The target is L-rhamnose mutarotase from Leifsonia poae.

Target sequence: MLLPMSADAQTRRVAFQLRVKPDRLDEYLDRHTAVWPEFLAEMEAAGVRNYSIFSRGDGVLFGYYECDDPAASQAQLTATDVDARWQAEMEEFFDRSQAGVEGFTDLVEVFNLDAQLSRARAEGFTG

Starting nanobody binder, numbered sequentially along the chain: EVQLQESGGGLVQAGGSLRLSCAASGSLFSDNMAGWYRQAPGKQREVVAVIFGTGDTYYVDSVKGRFTISRDNAKNTVYLQMNSLKPEDTAVYYCNVQLPLLAGLKEWGKGTLVTVSS

Modelled complex:
């Protein structure tokens, strides 16, 4: 008898918007061209996959990543020394004069091709 | 500047309960990930609980079933309900708000001391 796949193995897709100070955008982008290998390894160890950050060019950015449990991945990373060092270097790029994290918004997924294809094929679509 | 203020700490006997609060100005917690962390003397700061803007939660194994993180968006406040406290829960408790992963921004409170006596 085949065991069913655990719900805990289901990939979660996370997208978010953020805003950095527009006059610091070029430096922020530059810092992301060669992120510290130690931090890359900790993100991988925390289960983070397919993490990209996209710039709109005016200080607004969009992030996307995948993992099994976003809260657990973030909690694991927050406990590391390399995350603390990275946070200290990134602090200056954000406007913190009011609600702290101005311009940040979690985004709601409205479409995923693979998910819809998988459902359609399970229901009999053959293309 | 955004400021996070913890309250509710204190001295409590083992088996007791405390409720920690973390208040911020504005709408800080309604769309951001928030968390509680603790640091015992001579140890590194460790995660206790995290709540996402979506309401998803995470707990370190040592507090599962005893601690509950929650958020009241109308009061812009995050809570940690701590039940069945043990001496090993003694620590300074910090709240934070943070952006996901590589984005890098975190805001920390100043901490509130919890002491659990035998």
């Amino acid at each position: 008898m085949l065991l069913p796949m655990s719900a805990d193995a289901q990939t979660r897709r996370v997208a978010f918007q953020l805003r950095v100070k527009p006059d610091r955008l070029d430096e922020y982008l530059d810092r992301h061209t060669a992120v510290w290998p130690e931090f890359l390894a900790e993100m991988e160890a925390a289960g983070v996959r397919n993490y990209s950050i996209f710039s709109r060019g005016d200080g607004v950015l969009f992030g996307y990543y995948e993992c099994d449990d976003p809260a657990a991945s973030q909690a694991q990373l927050t406990a590391t020394d390399v995350d603390a060092r990275w946070q200290a270097e990134m602090e200056e790029f954000f406007d913190r004069s009011q609600a702290g994290v101005e311009g940040f918004t979690d985004l709601v997924e409205v479409f995923n091709l693979d998910a819809q294809l998988s459902r359609a094929r399970a229901e009999g679509f053959t293309g | 500047e955004v400021q996070l203020q913890e309250s509710g700490g204190g001295l409590v006997q083992a088996g007791g309960s405390l409720r920690l609060s973390c208040a911020a100005s504005g709408s800080l917690f309604s769309d951001n990930m928030a968390g509680w962390y603790r640091q015992a003397p001579g140890k590194q700061r460790e995660v206790v609980a995290v709540i996402f803007g979506t309401g998803d939660t995470y707990y370190v194994d040592s507090v599962k079933g005893r601690f509950t993180i929650s958020r009241d968006n109308a009061k812009n406040t995050v809570y940690l309900q701590m039940n069945s406290l043990k001496p090993e829960d003694t620590a300074v408790y910090y709240c934070n708000v943070q952006l996901p992963l590589l984005a890098g921004l975190k805001e920390w409170g100043k901490g509130t001391l919890v002491t659990v006596s035998s």

All structures and effects are computed, with each outcome drawn from a comparison of predicted interfaces and none measured.

The Q98E/L105Y mutant is predicted to associate with the target far more readily than its parent, the starting nanobody. In CDR3, Glu98 keeps the hydrogen bond that glutamine made to target Thr78 and adds one to Gln74. Tyr105 stays against target Phe94 and Val101 and gains hydrogen bonds to Gln87 and the Gly100 backbone. Either set of new polar contacts could account for the gain, and both substitutions are carried forward.

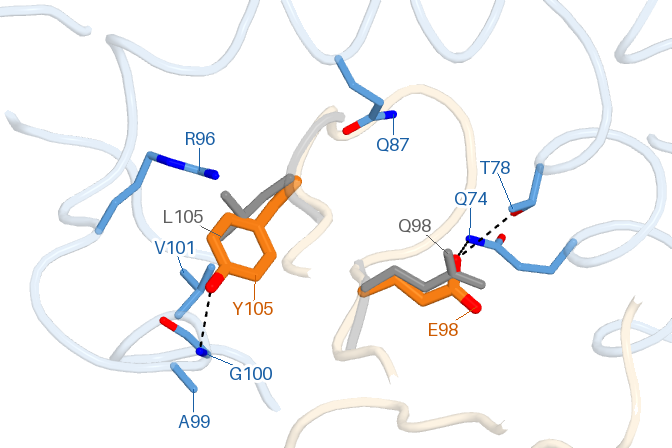
Q98E and L105Y near target Gln74, Thr78, Gln87 and Gly100, with old side chains gray, new ones orange and target residues blue. Each close-up shows one of several predicted models, with close polar atoms joined by dashes; the description keeps to bonds found in a majority of the models.

A103S with K106E is predicted to be unfavorable for binding. In the parent, CDR3 Lys106 forms a salt bridge with target Asp83 and a hydrogen bond to Thr78. Glutamate loses both and sets a negative charge beside Asp83. Ser103 preserves the backbone hydrogen bond to target Tyr28, so the charge reversal is the more evident liability.

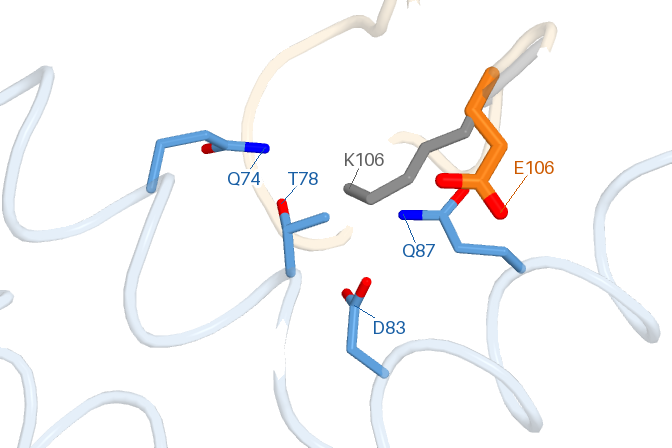
K106E beside target Thr78, Asp83 and Gln87.

With the parent as the baseline, M33T/K106E greatly lowers predicted affinity. Binder Glu106 again faces the like charge of target Asp83. In CDR1, Thr33 exchanges methionine's contact with target Gln74 for a hydrogen bond to Asp106, while neighboring binder Asn32 loses its hold on target Gly100 and Val101. These CDR1 changes may compound the repulsion.

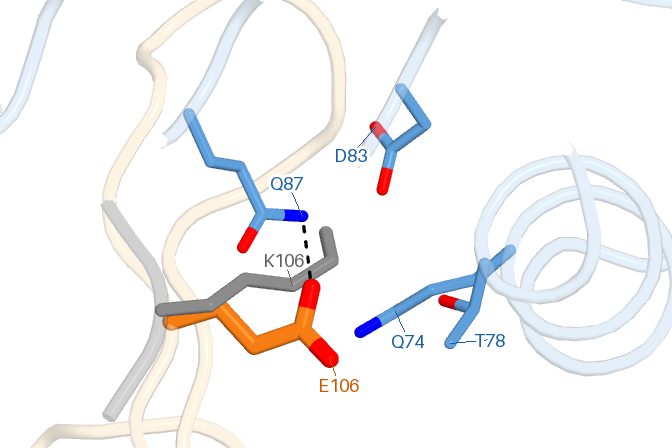
K106E with target Gln74, Thr78, Asp83 and Gln87.

The modelled complex bearing D31S and A103S is likely looser than the parent's. CDR1 position 31 only grazes the target with either side chain, and Ser103 still bonds to target Tyr28 through its backbone. Binder Pro100 loses a backbone hydrogen bond to target Tyr51, but contacts at the substituted positions do not explain the decline.

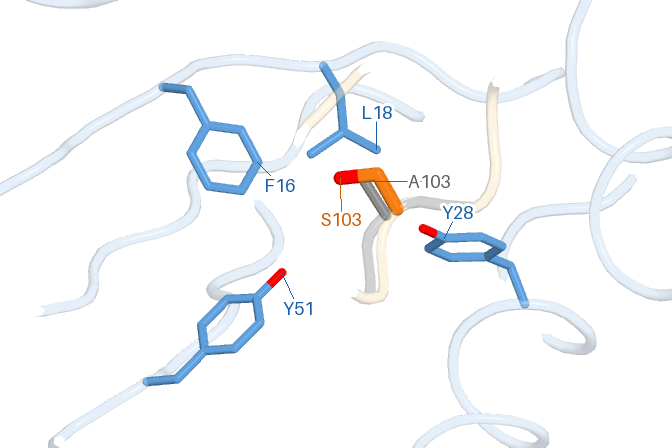
A103S among target Phe16, Leu18, Tyr28 and Tyr51.

Relative to the parent, P100L/L101I is expected to bind worse. In CDR3, Leu100 keeps proline's contacts with target Phe16 and Phe104 and reaches Leu18, but gives up the backbone hydrogen bond to Tyr51. Ile101 shifts its own backbone bond from target Gln74 to Tyr51. Nonpolar contact remains extensive, so the cost may lie in removing proline's restraint on the loop.

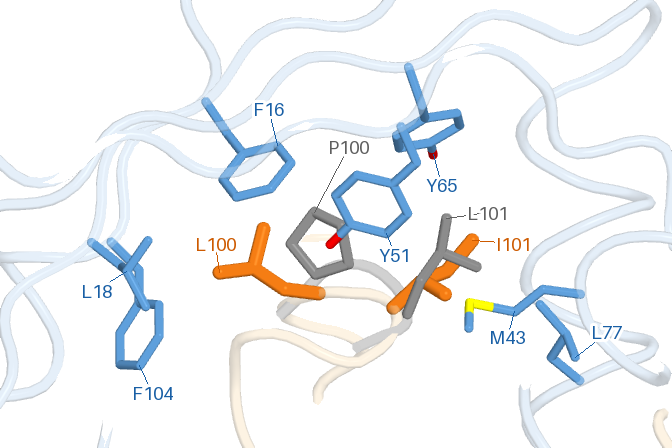
P100L and L101I near target Phe16, Leu18, Tyr51 and Phe104.

If A103K/Y105E is tested, it is predicted to come out far behind the parent. The mutant has no reliable modelled pose, so its contacts are unknown. Binder Ala103 lies near target Phe16, Leu18 and Tyr28, and Tyr105 rests against target Phe94. Charged side chains plausibly suit these largely nonpolar surroundings poorly.

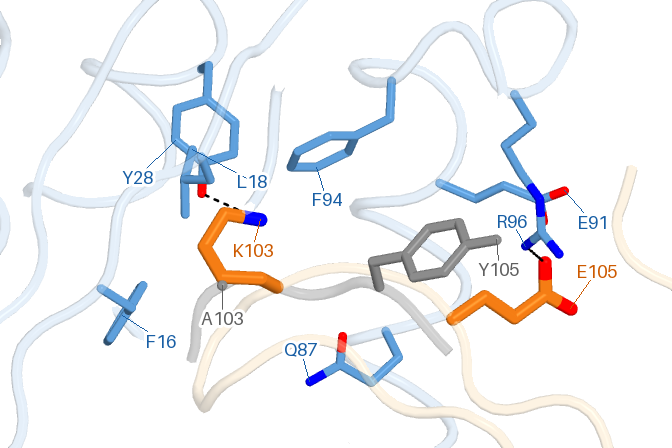
A103K and Y105E with target Phe16, Leu18, Tyr28 and Phe94.

The F52Y/G53D mutant is predicted to associate far less readily than the parent. In CDR2, Phe52 lies against target Pro70 and Ala71, whereas tyrosine leaves that patch for Asp106. Binder Asp53 brings a negative charge close to the same target aspartate, which glycine hardly contacted. Lost packing and repulsion may both contribute.

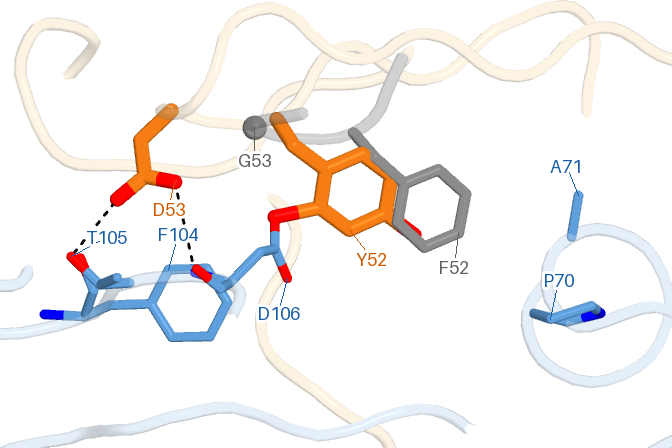
F52Y and G53D near target Pro70, Ala71 and Asp106.

F29P with L102I is unfavorable for predicted binding. CDR3 Leu102 fills a pocket lined by target His32, Val35, Phe39, Met43, Tyr51, Ile53 and Trp86. Isoleucine, which branches closer to the backbone, loses the packing against Trp86 and the backbone hydrogen bond to Tyr51, suggesting a poorer fit. Pro29, at a previously peripheral CDR1 position, gains contact with target Gly100.

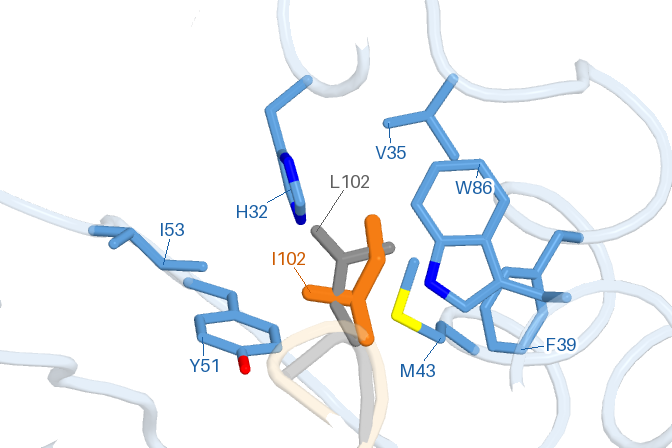
L102I within target His32, Val35, Phe39, Met43, Tyr51, Ile53 and Trp86.

F29A/Y58D lowers computed affinity from the parent's level. CDR2 Tyr58 covers target Ala71 and Ala72. Aspartate keeps only Ala71 and approaches the like charge of Asp69, a likely source of the penalty. Binder Ala29 gains a backbone hydrogen bond with target Ala99, but the pair is still a net loss.

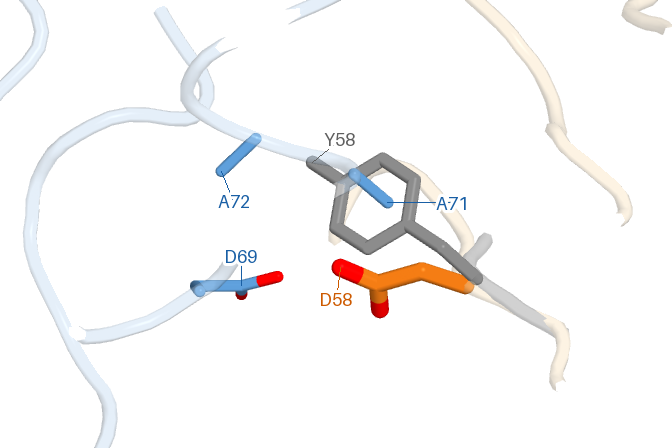
Y58D beside target Asp69, Ala71 and Ala72.

The complex bearing N32F and F52M is predicted to be tighter than the parent's. Binder Phe32 retains contact with target Phe104 but drops asparagine's contact with Gly100 and its hydrogen bond to the Val101 backbone. Met52 occupies the same target Pro70 and Ala71 patch as phenylalanine, and nearby binder Val50 gains target Ala75. Better nonpolar fit is possible, though the contacts give no clear explanation. This mutant becomes the parent.

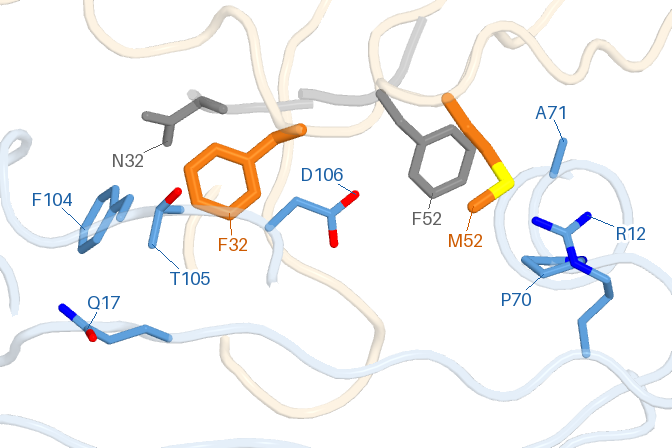
N32F and F52M near target Pro70, Ala71 and Phe104.

Compared with this parent, Y58I/P100Y is expected to bind far worse, and no dependable pose emerges. The substitutions remove the binder's aromatic cover over target Ala71, Ala72 and Ala75 and replace the compact proline next to target Phe16 and Tyr65. A tyrosine may be too bulky for that part of CDR3.

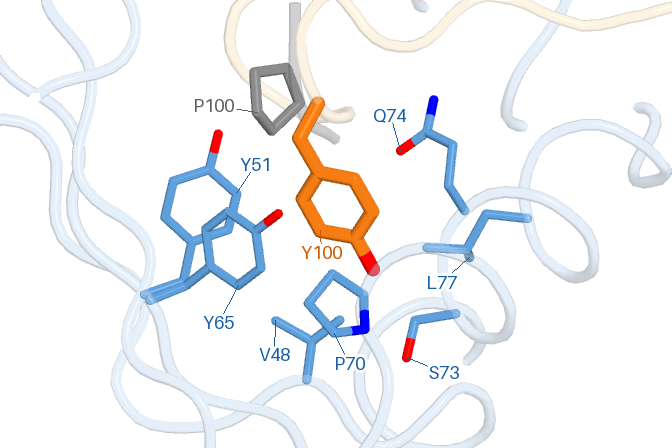
P100Y among target Val48, Tyr51, Tyr65 and Gln74.

If tested, D31P/G104L is predicted to fall far behind the parent. Binder Pro31 still touches target Thr105 but loses aspartate's hydrogen bond to it. In CDR3, Leu104 adds contacts with target Gln87 and Met90, which glycine only skirted. Binder Phe32 meanwhile loses target Phe104 and Leu99 loses Leu18, suggesting that added bulk or an altered backbone unsettles the loops.

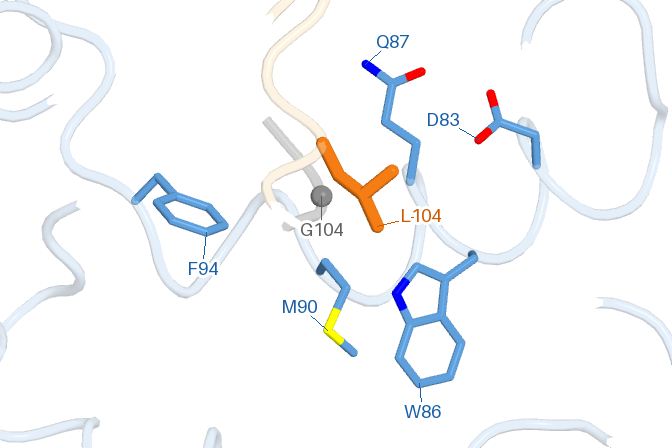
G104L beside target Trp86, Gln87, Met90 and Phe94.

The M33Y/L101I mutant is predicted to associate more readily than the parent. Binder Tyr33 keeps methionine's contact with target Gln74, extends to Phe104 and hydrogen bonds to Asp106. Ile101 gives up side-chain contact with target Val48, Tyr51 and Tyr65, but its backbone now bonds to Tyr51 as well as Gln74. Because L101I also appeared in a less favorable mutant, Tyr33 is a plausible contributor, although its effect is not isolated. Both substitutions are carried forward.

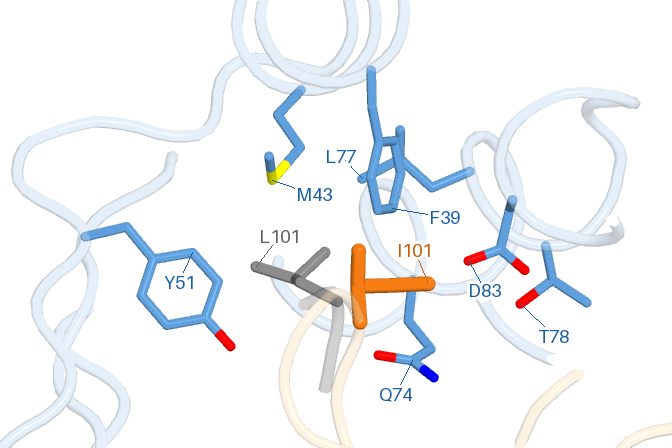
L101I near target Tyr51, Gln74 and Leu77.

Y58N with L102F is predicted to be unfavorable for binding. Binder Asn58 no longer reaches target Ala75. Phe102 contacts the same pocket residues as leucine but loses the backbone hydrogen bond to target His32, and binder Gly104 loses its bond to target Gln87. The pocket may admit the ring only by displacing the loop.

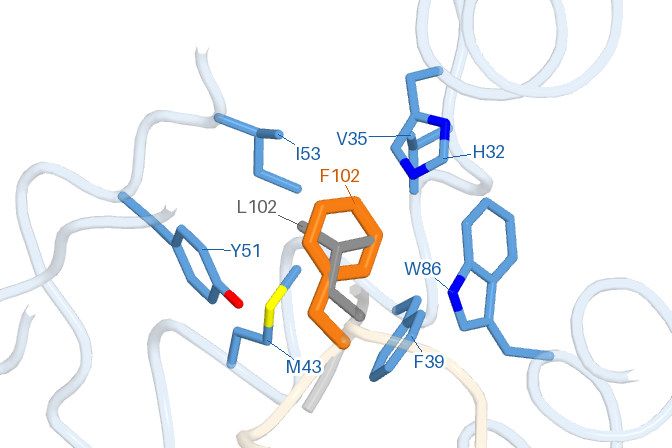
L102F among target His32, Phe39, Tyr51 and Trp86.

Against the parent, Y33S/L102I lowers modelled affinity. Binder Ser33 makes no persistent contact, forfeiting tyrosine's reach to target Gln74, Phe104 and Asp106. Ile102 keeps its backbone hydrogen bonds but loses side-chain contact with target His32 and Ile53, again suggesting that it fills the pocket less well than leucine.

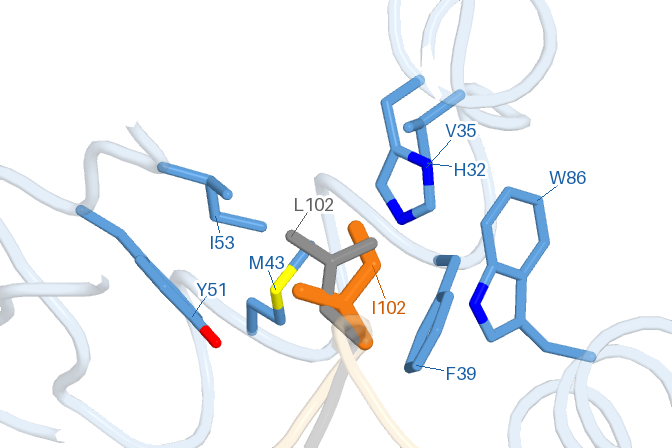
L102I with target His32, Tyr51, Ile53 and Trp86.

The modelled complex bearing Y58G and K106R is likely looser than the parent's. Binder Gly58 leaves target Ala71, Ala72 and Ala75 almost uncovered. Arg106 preserves the salt bridge to target Asp83 but loses lysine's hydrogen bond and packing with Thr78, so positive charge alone does not reproduce the parent's contacts.

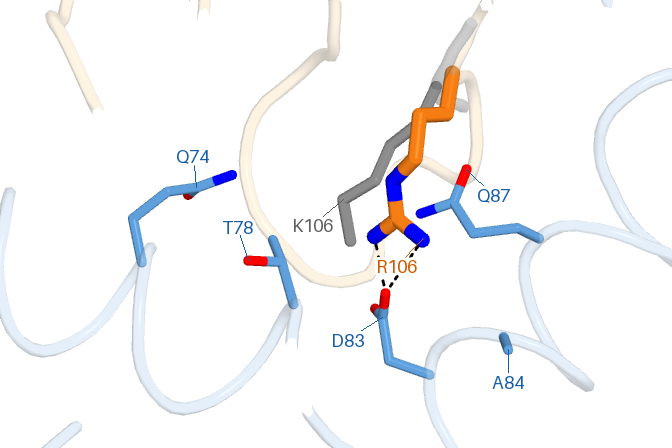
K106R beside target Thr78, Asp83 and Gln87.

Relative to the parent, Y33V/P100G is expected to bind worse. Binder Val33 retains target Gln74 but not Phe104 or Asp106. Gly100 largely gives up proline's contacts with target Phe16 and Phe104, and adjacent binder Ile101 loses its hold on target Gln74. Smaller side chains and a more flexible CDR3 may together loosen this region.

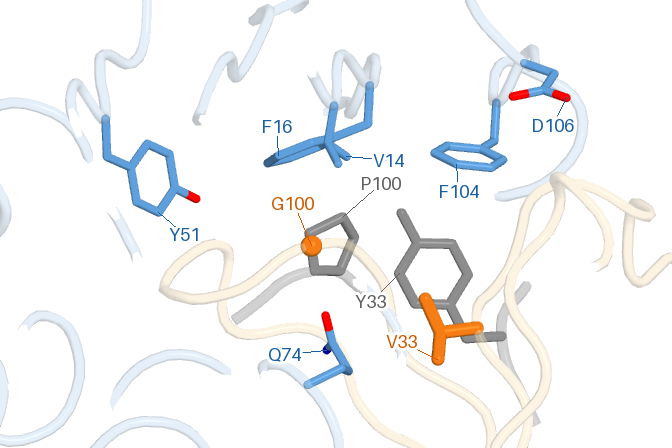
Y33V and P100G near target Phe16, Gln74, Phe104 and Asp106.

If I101V/Y105F is tested, it is predicted to come out about level with the parent. Binder Val101 keeps the backbone hydrogen bonds to target Tyr51 and Gln74 and still touches Leu77. Phe105 loses the backbone bond to target Gln87 but lies against Glu91, Phe94 and Arg96 as tyrosine did, suggesting that the ring matters more than its hydroxyl. The parent is retained.

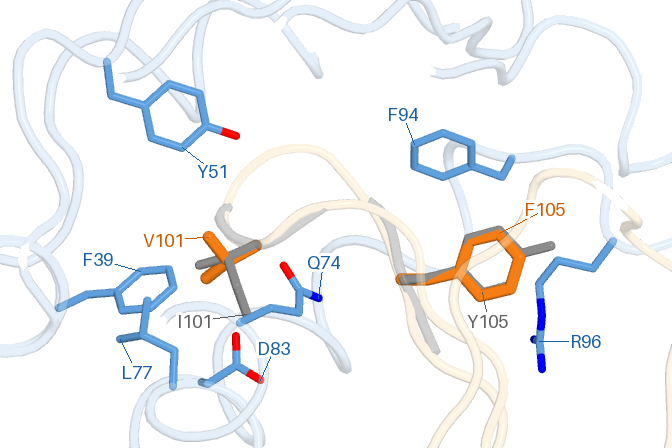
I101V and Y105F with target Tyr51, Gln74, Leu77, Phe94 and Arg96.

The best design carries N32F, M33Y, F52M, Q98E, L101I and L105Y. It has a confidently modelled interface and is predicted to bind far better than the starting nanobody.

Final sequence: EVQLQESGGGLVQAGGSLRLSCAASGSLFSDFYAGWYRQAPGKQREVVAVIMGTGDTYYVDSVKGRFTISRDNAKNTVYLQMNSLKPEDTAVYYCNVELPILAGYKEWGKGTLVTVSS

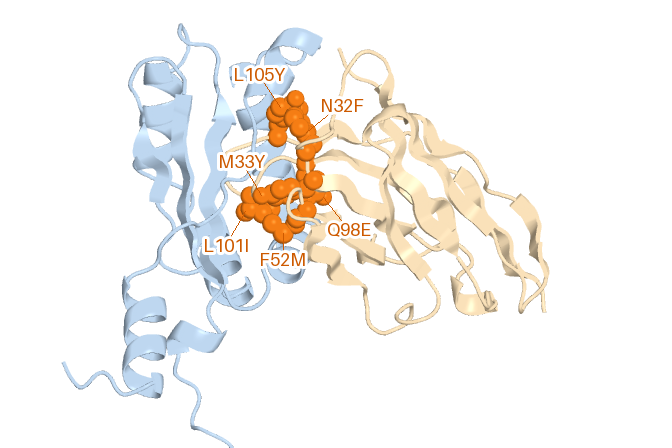
The whole final complex, with the target pale blue, the binder pale orange and side chains that differ from the start as orange spheres.

The predictions favor an interface centered on CDR3, with binder Leu102 in the pocket formed by target Phe39, Tyr51, Trp86 and their neighbors. Around it, they favor proline at binder position 100, a branched aliphatic residue at 101, alanine at 103, glycine at 104 and an aromatic ring at 105 against target Phe94. Binder Glu98 supplies hydrogen bonds to target Gln74 and Thr78, while Lys106 pairs with target Asp83.

In CDR1, the favored design has Phe32 and a Tyr33 long enough to span target Gln74, Phe104 and Asp106. In CDR2, Met52 and Tyr58 cover the nonpolar surface from target Pro70 to Ala75. The models disfavor acidic side chains facing target Asp69, Asp83 or Asp106, charge at binder positions 103 and 105, extra bulk at 100 or 104, and replacement of Tyr58 or Leu102. Because every substitution was made as part of a pair, these preferences remain inferences.